User: The target is a thioredoxin domain-containing protein from Bacilli.

Target sequence: MEPFKELPNMNEIEAFVLNHKLAFLFISKPNCSVCHSLLPQIKTVMKQYPQIKTGQVNTDHVPEIAGRYNIFTVPVLILFYQGKEYLREARFVPIAPFNEKIKRIVDGVNN

Starting nanobody, numbered sequentially: QVQLVETGGGLVQTGGSLRLSCKASGRTLSDYVVGWFRQAPGKERDFVAKIKWSDGSTTYADSVKGRFTISRDNASNMVYLLMNNLKPEDTAVYYCAARLAFLRGSTGELFYFYWGQGTQVTVSS

A model of the two together, with the target as the first chain:
Amino acid sequence: MEPFKELPNMNEIEAFVLNHKLAFLFISKPNCSVCHSLLPQIKTVMKQYPQIKTGQVNTDHVPEIAGRYNIFTVPVLILFYQGKEYLREARFVPIAPFNEKIKRIVDGVNN
Amino acid sequence: QVQLVETGGGLVQTGGSLRLSCKASGRTLSDYVVGWFRQAPGKERDFVAKIKWSDGSTTYADSVKGRFTISRDNASNMVYLLMNNLKPEDTAVYYCAARLAFLRGSTGELFYFYWGQGTQVTVSS
Repeated sequence: MEPFKELPNMNEIEAFVLNHKLAFLFISKPNCSVCHSLLPQIKTVMKQYPQIKTGQVNTDHVPEIAGRYNIFTVPVLILFYQGKEYLREARFVPIAPFNEKIKRIVDGVNN
Repeated sequence: QVQLVETGGGLVQTGGSLRLSCKASGRTLSDYVVGWFRQAPGKERDFVAKIKWSDGSTTYADSVKGRFTISRDNASNMVYLLMNNLKPEDTAVYYCAARLAFLRGSTGELFYFYWGQGTQVTVSS
């Protein structure tokens, strides 16, 4: 599966979250400069963790995601483990603390 | 990472009291929530109580509120579960468990990465 493949509808998003042990969503919109600046940095971090399957969601294409996952701003980053929301970050995400949290989760689930 | 060892289980009569201890080692607990779970014969593992290490805040399952008290000792890296007014329904293997404090979710066992081996508590009528 291509890293950060766009998930075009709610059915594919829900299947993605349920079908992967560790699933990560980058939720954004085209007119979001913070999203555009953050995504390349998140991609670099997530390359370190190939066990986490990654996807992205354009809220203009999937507006119902806001109600489903309580999205009030973009970007929103959500890590799921076995379909349960483990970590959520929004808007301005410092990269080093984010990477540390991901690493500790990965280490914990692999123990 | 974090190693947990429970002690203090045993046989006690209805109405009695027992204190369980959980020794944590391998890492400081400052970023962790420590909890107790229990598994009765033939049942799934259930949440009992948890304590957030950083501020000491506690949460209890409804079935044990007012009877059980979770506490911690920073100096010794110990977590305690004081169980008062025990009932036969409290008979179970009790597990100490730890999770990262920053995780979403609350009481589900899926959020706990580190588990002790368990200690048997038997409450006789």

Advisor: Every structure and binding outcome here is predicted, and none is measured.

User: Do the nanobody swaps Y to Q at position 32, L to R at 103, R to F at 104 and F to N at 113 improve or spoil binding?

Advisor: They are predicted to spoil it badly, leaving no reliable pose. In the template, our best design so far, CDR3 residues L103 and F113 both rest on the target's Y86 and I105. Polar replacements may suit that hydrophobic patch poorly, though four swaps share the blame.

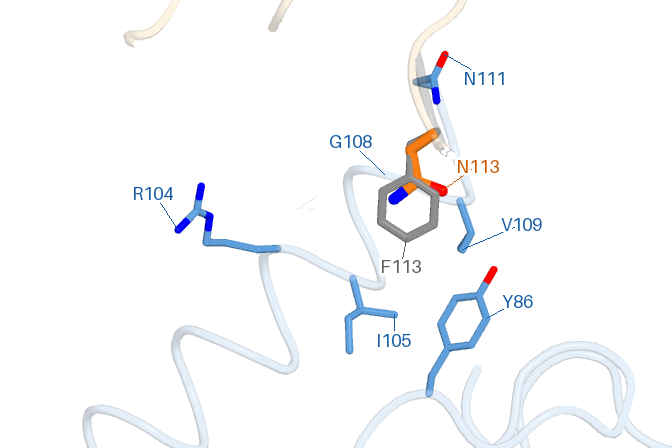
F to N at position 113, overlaid on the template pose near target Y86 and I105, with the old side chain gray, the new orange and the target blue. Here and below, any dashes link polar atoms that lie close in one sampled model; the text follows the consensus of the predictions, so the two can differ.

User: Is a mutant with Y to D at position 32, L to G at 100, F to Y at 102 and L to I at 110 a stronger binder?

Advisor: No, it is predicted to be far weaker, with no dependable pose. The template's Y32 and L100 lie by the target's R104, and F102 nestles among target L87, K101, R104 and I105. Disturbing this cluster could explain it.

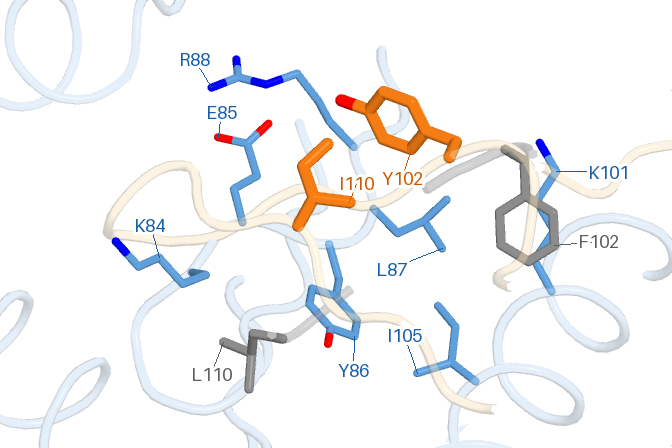
F to Y at position 102 and L to I at 110, overlaid on the template pose near target K84, L87 and I105.

User: With E to P at position 109 and Y to F at 112, is binding tighter or looser?

Advisor: Tighter, by prediction, so this becomes the template. Neither CDR3 position keeps steady contact with the target before or after, so contacts don't explain it. Proline might stiffen the loop in a useful shape.

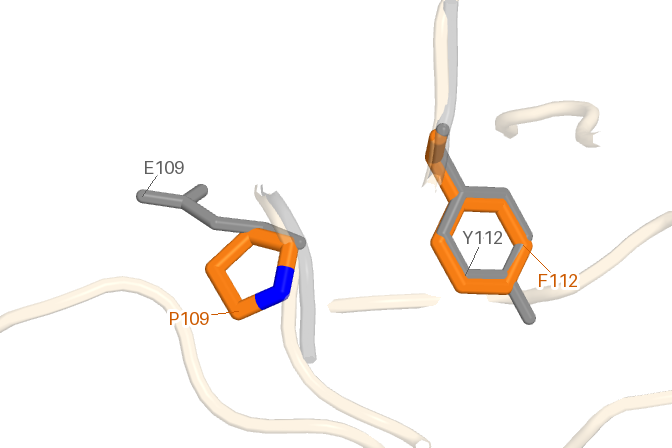
E to P at position 109 and Y to F at 112, with no target residue close enough to draw.

User: Do V to I at position 33, R to Q at 99, R to V at 104 and L to I at 110 help?

Advisor: No, predicted binding stays about the same, and so does the template. The binder's V104 gives up a salt bridge to target E85 but escapes the like charge of target R88, perhaps an even trade. Its backbone hydrogen bond with target Y86 survives. I110 keeps leucine's contacts, and positions 33 and 99 have no steady ones.

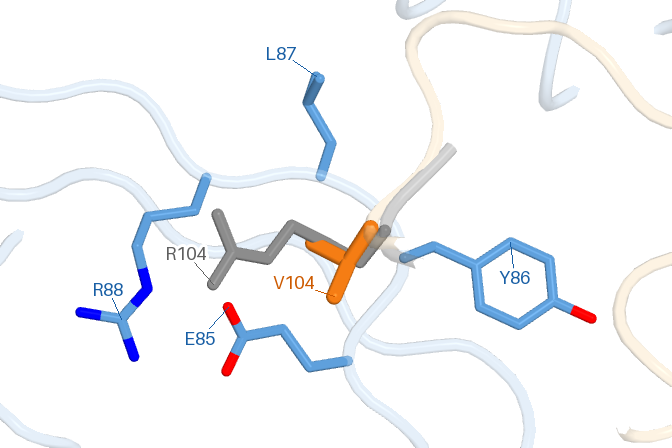
R to V at position 104, beside target E85, Y86 and R88.

User: Do D to N at position 31 and Y to S at 114 improve or spoil binding?

Advisor: The prediction is much poorer binding, with no trustworthy pose. The template's D31, in CDR1, forms a salt bridge with target R104, which neutral asparagine cannot. Serine also lacks the ring that Y114 rests on target N111. Either loss could matter.

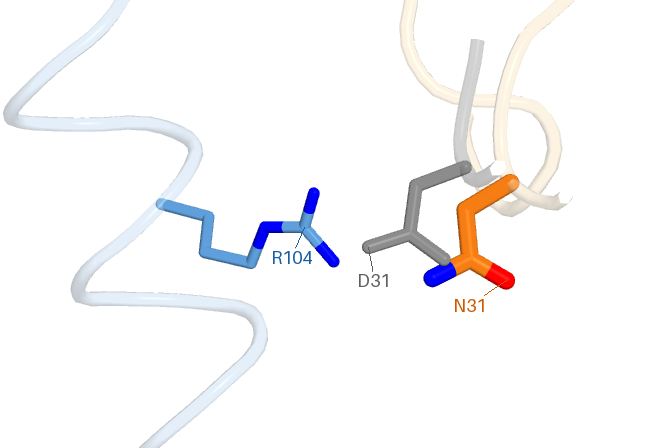
D to N at position 31, beside target R104.

User: Is the mutant with D to L at position 31, R to G at 104, F to M at 111 and F to L at 113 stronger?

Advisor: No, it is predicted to be much weaker, and its placement is uncertain. It removes the binder's salt bridges to target R104 and E85 along with two rings lying against target Y86, so there are several plausible causes.

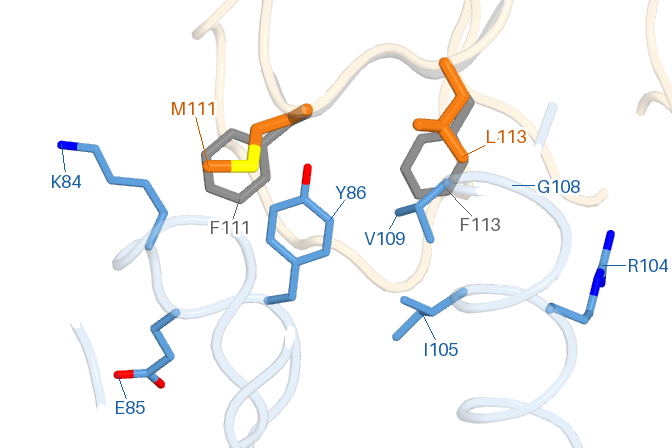
F to L at position 113 and F to M at 111, overlaid on the template pose near target K84, Y86 and I105.

User: Tighter or looser with L to H at position 110 and Y to H at 114?

Advisor: Far looser, as modelled. The binder's H110 keeps the backbone hydrogen bond to target Y86 and still touches K84, but loses leucine's packing on target Y81 and Q82. H114 lets go of target N111. The more polar rings seem to fill these sites poorly.

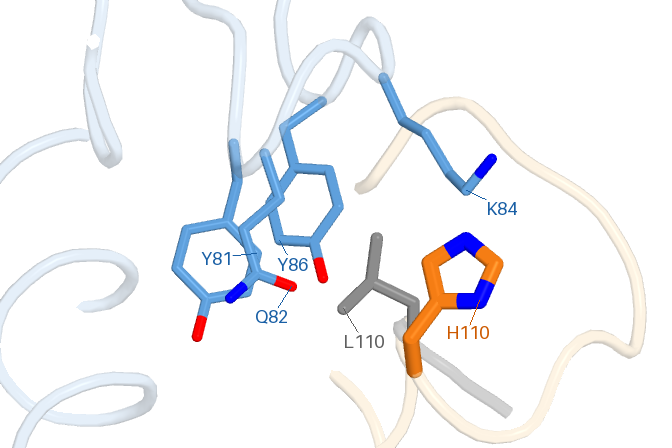
L to H at position 110, beside target Y81, Q82, K84 and Y86.

User: Do L to F at position 103 and Y to R at 114 make it bind better?

Advisor: No, predicted binding falls sharply, and no convincing pose emerges. A ring may fit less well than L103 against target Y86 and I105, or arginine may replace Y114 poorly against target N111.

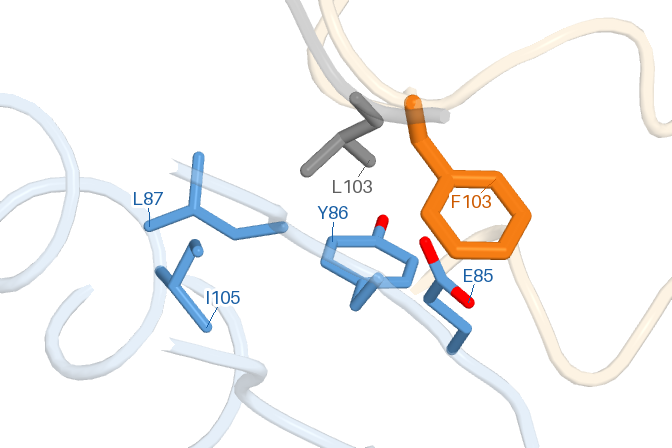
L to F at position 103, beside target Y86 and I105.

User: Do T to G at position 28, R to V at 104, L to I at 110 and F to I at 111 improve or spoil binding?

Advisor: They spoil it in the prediction. The binder's I111 holds target Y86 but loses phenylalanine's reach to K84, while V104 now packs only against Y86. Since V104 and I110 appeared in a neutral mutant, suspicion falls on I111 or on G28, which just grazes target R104.

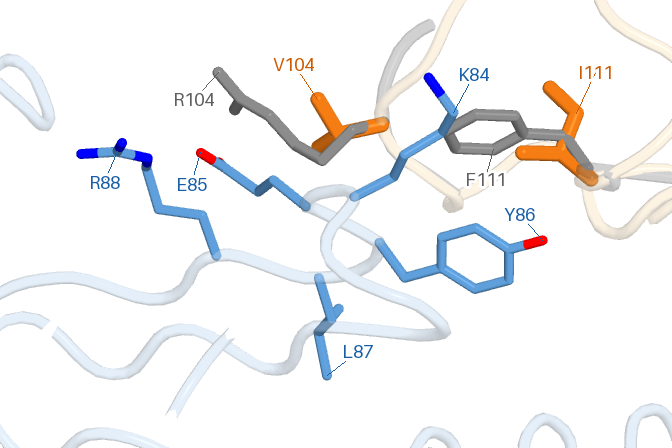
R to V at position 104 and F to I at 111, beside target K84, E85 and Y86.

User: Is the mutant with Y to L at position 32 and F to L at 111 stronger?

Advisor: No, it is expected to be far weaker. The binder's L32 loses tyrosine's light touch on target R104. L111 gains a backbone hydrogen bond to target Y86 but no longer reaches K84. Both sites may need the length of an aromatic side chain.

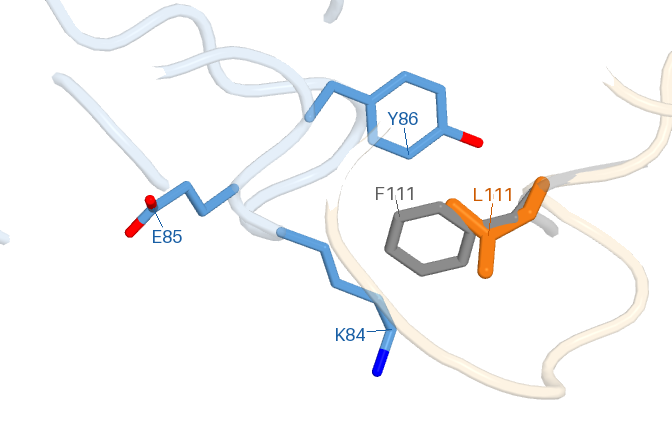
F to L at position 111, beside target K84 and Y86.

User: Tighter or looser with R to V at position 104 and F to Q at 113?

Advisor: Tighter, as predicted, and both swaps enter the template. The binder's V104 packs along target E85, Y86 and L87 without placing a positive charge by R88. Q113 trades packing on target Y86, I105 and V109 for a hydrogen bond to Y86, and F111 gains contact with target E85. Neither swap can take sole credit.

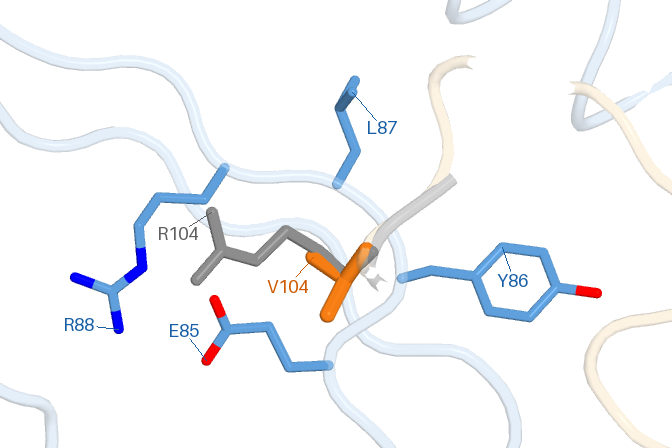
R to V at position 104, beside target E85, Y86, L87 and R88.

User: Do K to R at position 52, G to D at 105, G to D at 108 and Q to F at 113 help?

Advisor: Yes, predicted binding goes up, making this the template. Where glycine made no steady contact, the binder's D108 forms a salt bridge with target K84, a plausible source of the gain. F113 packs against target Y86, G108 and V109 in place of glutamine's hydrogen bonds. R52 and D105 have no steady target contacts.

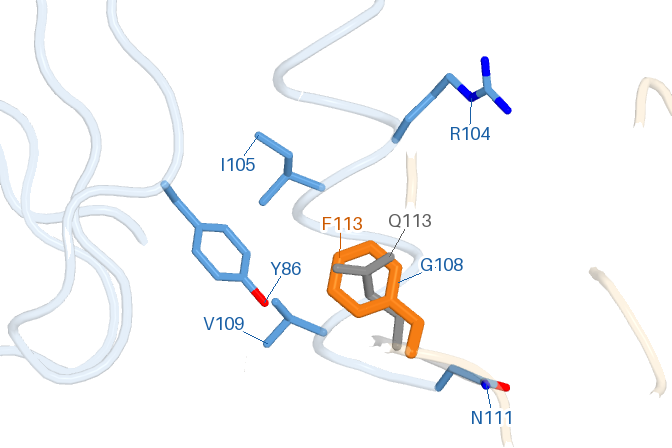
Q to F at position 113, beside target Y86, G108 and V109.

User: Do Y to S at position 32 and F to L at 111 improve or spoil binding?

Advisor: They are predicted to spoil it severely. In this template Y32 hydrogen-bonds to target R104; serine loses that bond, and neighboring D31 stops packing there. The binder's F111 spans target K84, E85 and Y86, whereas leucine touches only Y86.

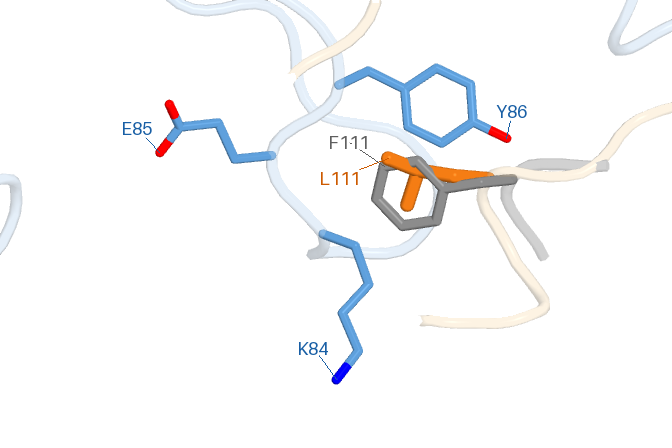
F to L at position 111, beside target K84, E85 and Y86.

User: Is the mutant with L to W at position 100, F to T at 102, D to G at 108 and F to I at 113 stronger?

Advisor: No, it is predicted to be far weaker, without a settled pose. It gives up two packing rings and the salt bridge to target K84, and tryptophan may crowd target R104. These effects can't be separated.

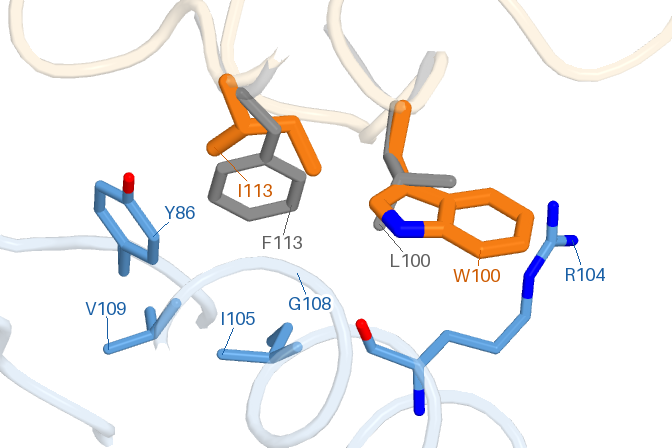
F to I at position 113 and L to W at 100, overlaid on the template pose near target Y86, R104 and V109.

User: Tighter or looser with F to L at position 111 and F to W at 113?

Advisor: Looser, by prediction. The binder's W113 adds a hydrogen bond to target Y86 and contact with I105, but L111 loses target K84 and E85. The binder's Y32 hydrogen bond and D31 packing with target R104 also go, as does Y114's hold on target N111. Local gains apparently don't cover those losses.

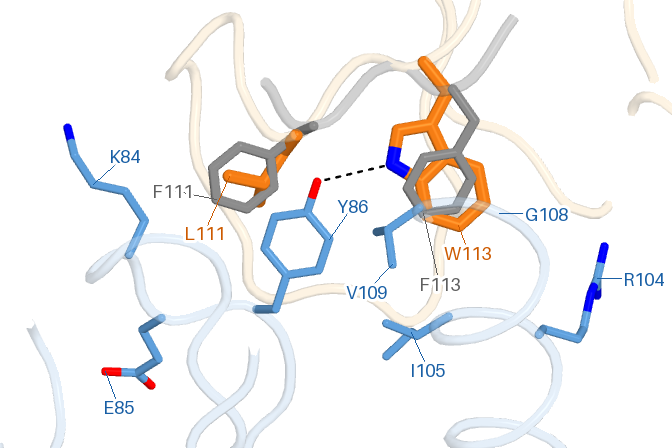
F to W at position 113 and F to L at 111, beside target K84, Y86 and I105.

User: Do V to I at position 104, D to N at 108, F to I at 111 and F to Y at 113 help?

Advisor: No, predicted binding drops steeply, with no credible pose. Asparagine cannot keep the salt bridge to target K84, and isoleucine at 111 fell short of that same lysine earlier. Weakening both holds on it is one possible cause.

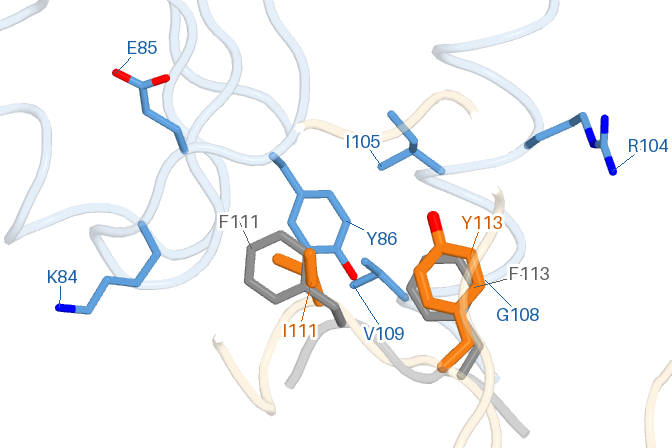
F to Y at position 113 and F to I at 111, overlaid on the template pose near target K84 and Y86.

User: Do F to Y at position 102 and F to Y at 113 improve or spoil binding?

Advisor: They spoil it, as modelled, despite new hydrogen bonds from Y102 to the target's K101 backbone and from Y113 to target Y86. Y102 loses packing on target R104, and the binder's F111 loses target E85. The hydroxyls may not repay the cost of shedding water and shifting the fit.

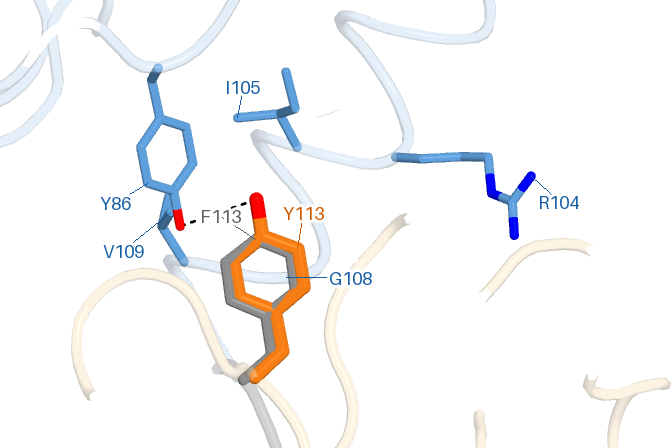
F to Y at position 113, beside target Y86, I105 and V109.

User: Is the mutant with D to E at position 31, L to S at 100, F to Q at 102 and L to F at 103 stronger?

Advisor: No, it is predicted to be much weaker, with no clear pose. Glutamate keeps the charge, but serine and glutamine replace hydrophobic side chains that cover target L87, R104 and I105. That lost packing is a likely contributor.

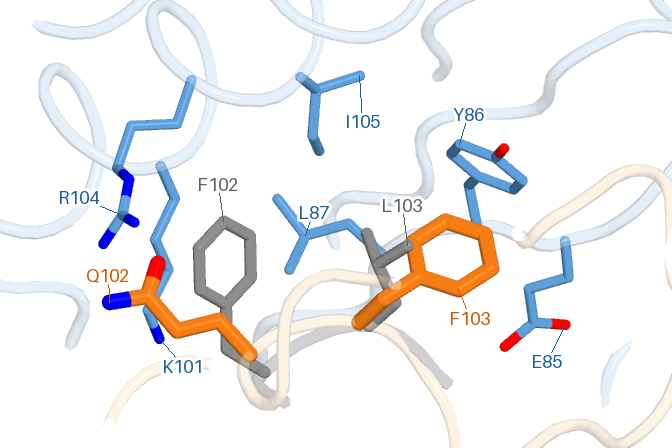
F to Q at position 102 and L to F at 103, overlaid on the template pose near target L87, R104 and I105.

User: Tighter or looser with Y to R at position 32, L to F at 103, L to D at 110 and F to Y at 111?

Advisor: Far looser, in the prediction. The binder's R32 replaces a hydrogen bond to target R104 with a like charge, probably repelling it. D110 gains a salt bridge to target K84 but loses packing on Y81 and Q82. F103 keeps leucine's contacts, and Y111 trades packing on target E85 for a hydrogen bond to its backbone.

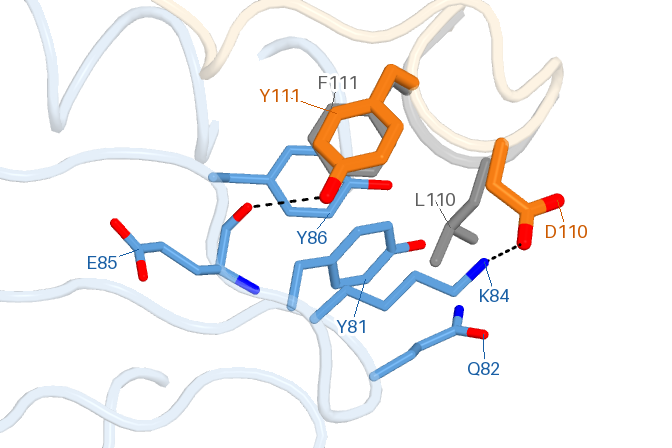
L to D at position 110 and F to Y at 111, beside target Y81, K84 and E85.

User: Which design is best overall?

Advisor: The last template, which has a confidently modelled interface and is predicted to bind far better than the start. It carries K to R at position 52, R to V at 104, G to D at 105, G to D at 108, E to P at 109 and Y to F at 112.

Final sequence: QVQLVETGGGLVQTGGSLRLSCKASGRTLSDYVVGWFRQAPGKERDFVAKIRWSDGSTTYADSVKGRFTISRDNASNMVYLLMNNLKPEDTAVYYCAARLAFLVDSTDPLFFFYWGQGTQVTVSS

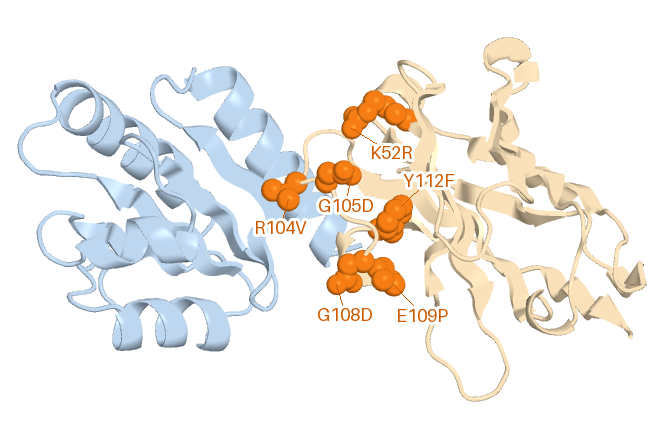
The final complex, with the target pale blue, the binder pale orange and side chains that differ from the start as orange spheres.

User: What does this target want from a binder?

Advisor: The predictions favor a hydrophobic CDR3 covering the target's K84 to L87 strand and the helix around I105. That means binder L100, F102 and L103 on the helix side, F111 along the strand, and leucine, or perhaps isoleucine, at 110. Binder positions 104 and 110 make backbone hydrogen bonds with target Y86, and a compact valine suits 104. Position 113 works with phenylalanine, though it tolerates glutamine, and Y114 rests on target N111.

They also favor acidic partners for the target's positive charges: binder D31, supported by Y32, at target R104, and binder D108 at target K84. P109 and F112 are worth keeping as a pair despite making no steady contact.

Although the swaps come in groups, the predicted losses suggest avoiding positive charge near target R104, replacements for binder Y32 or F111, and polar groups that gain a bond at the expense of packing.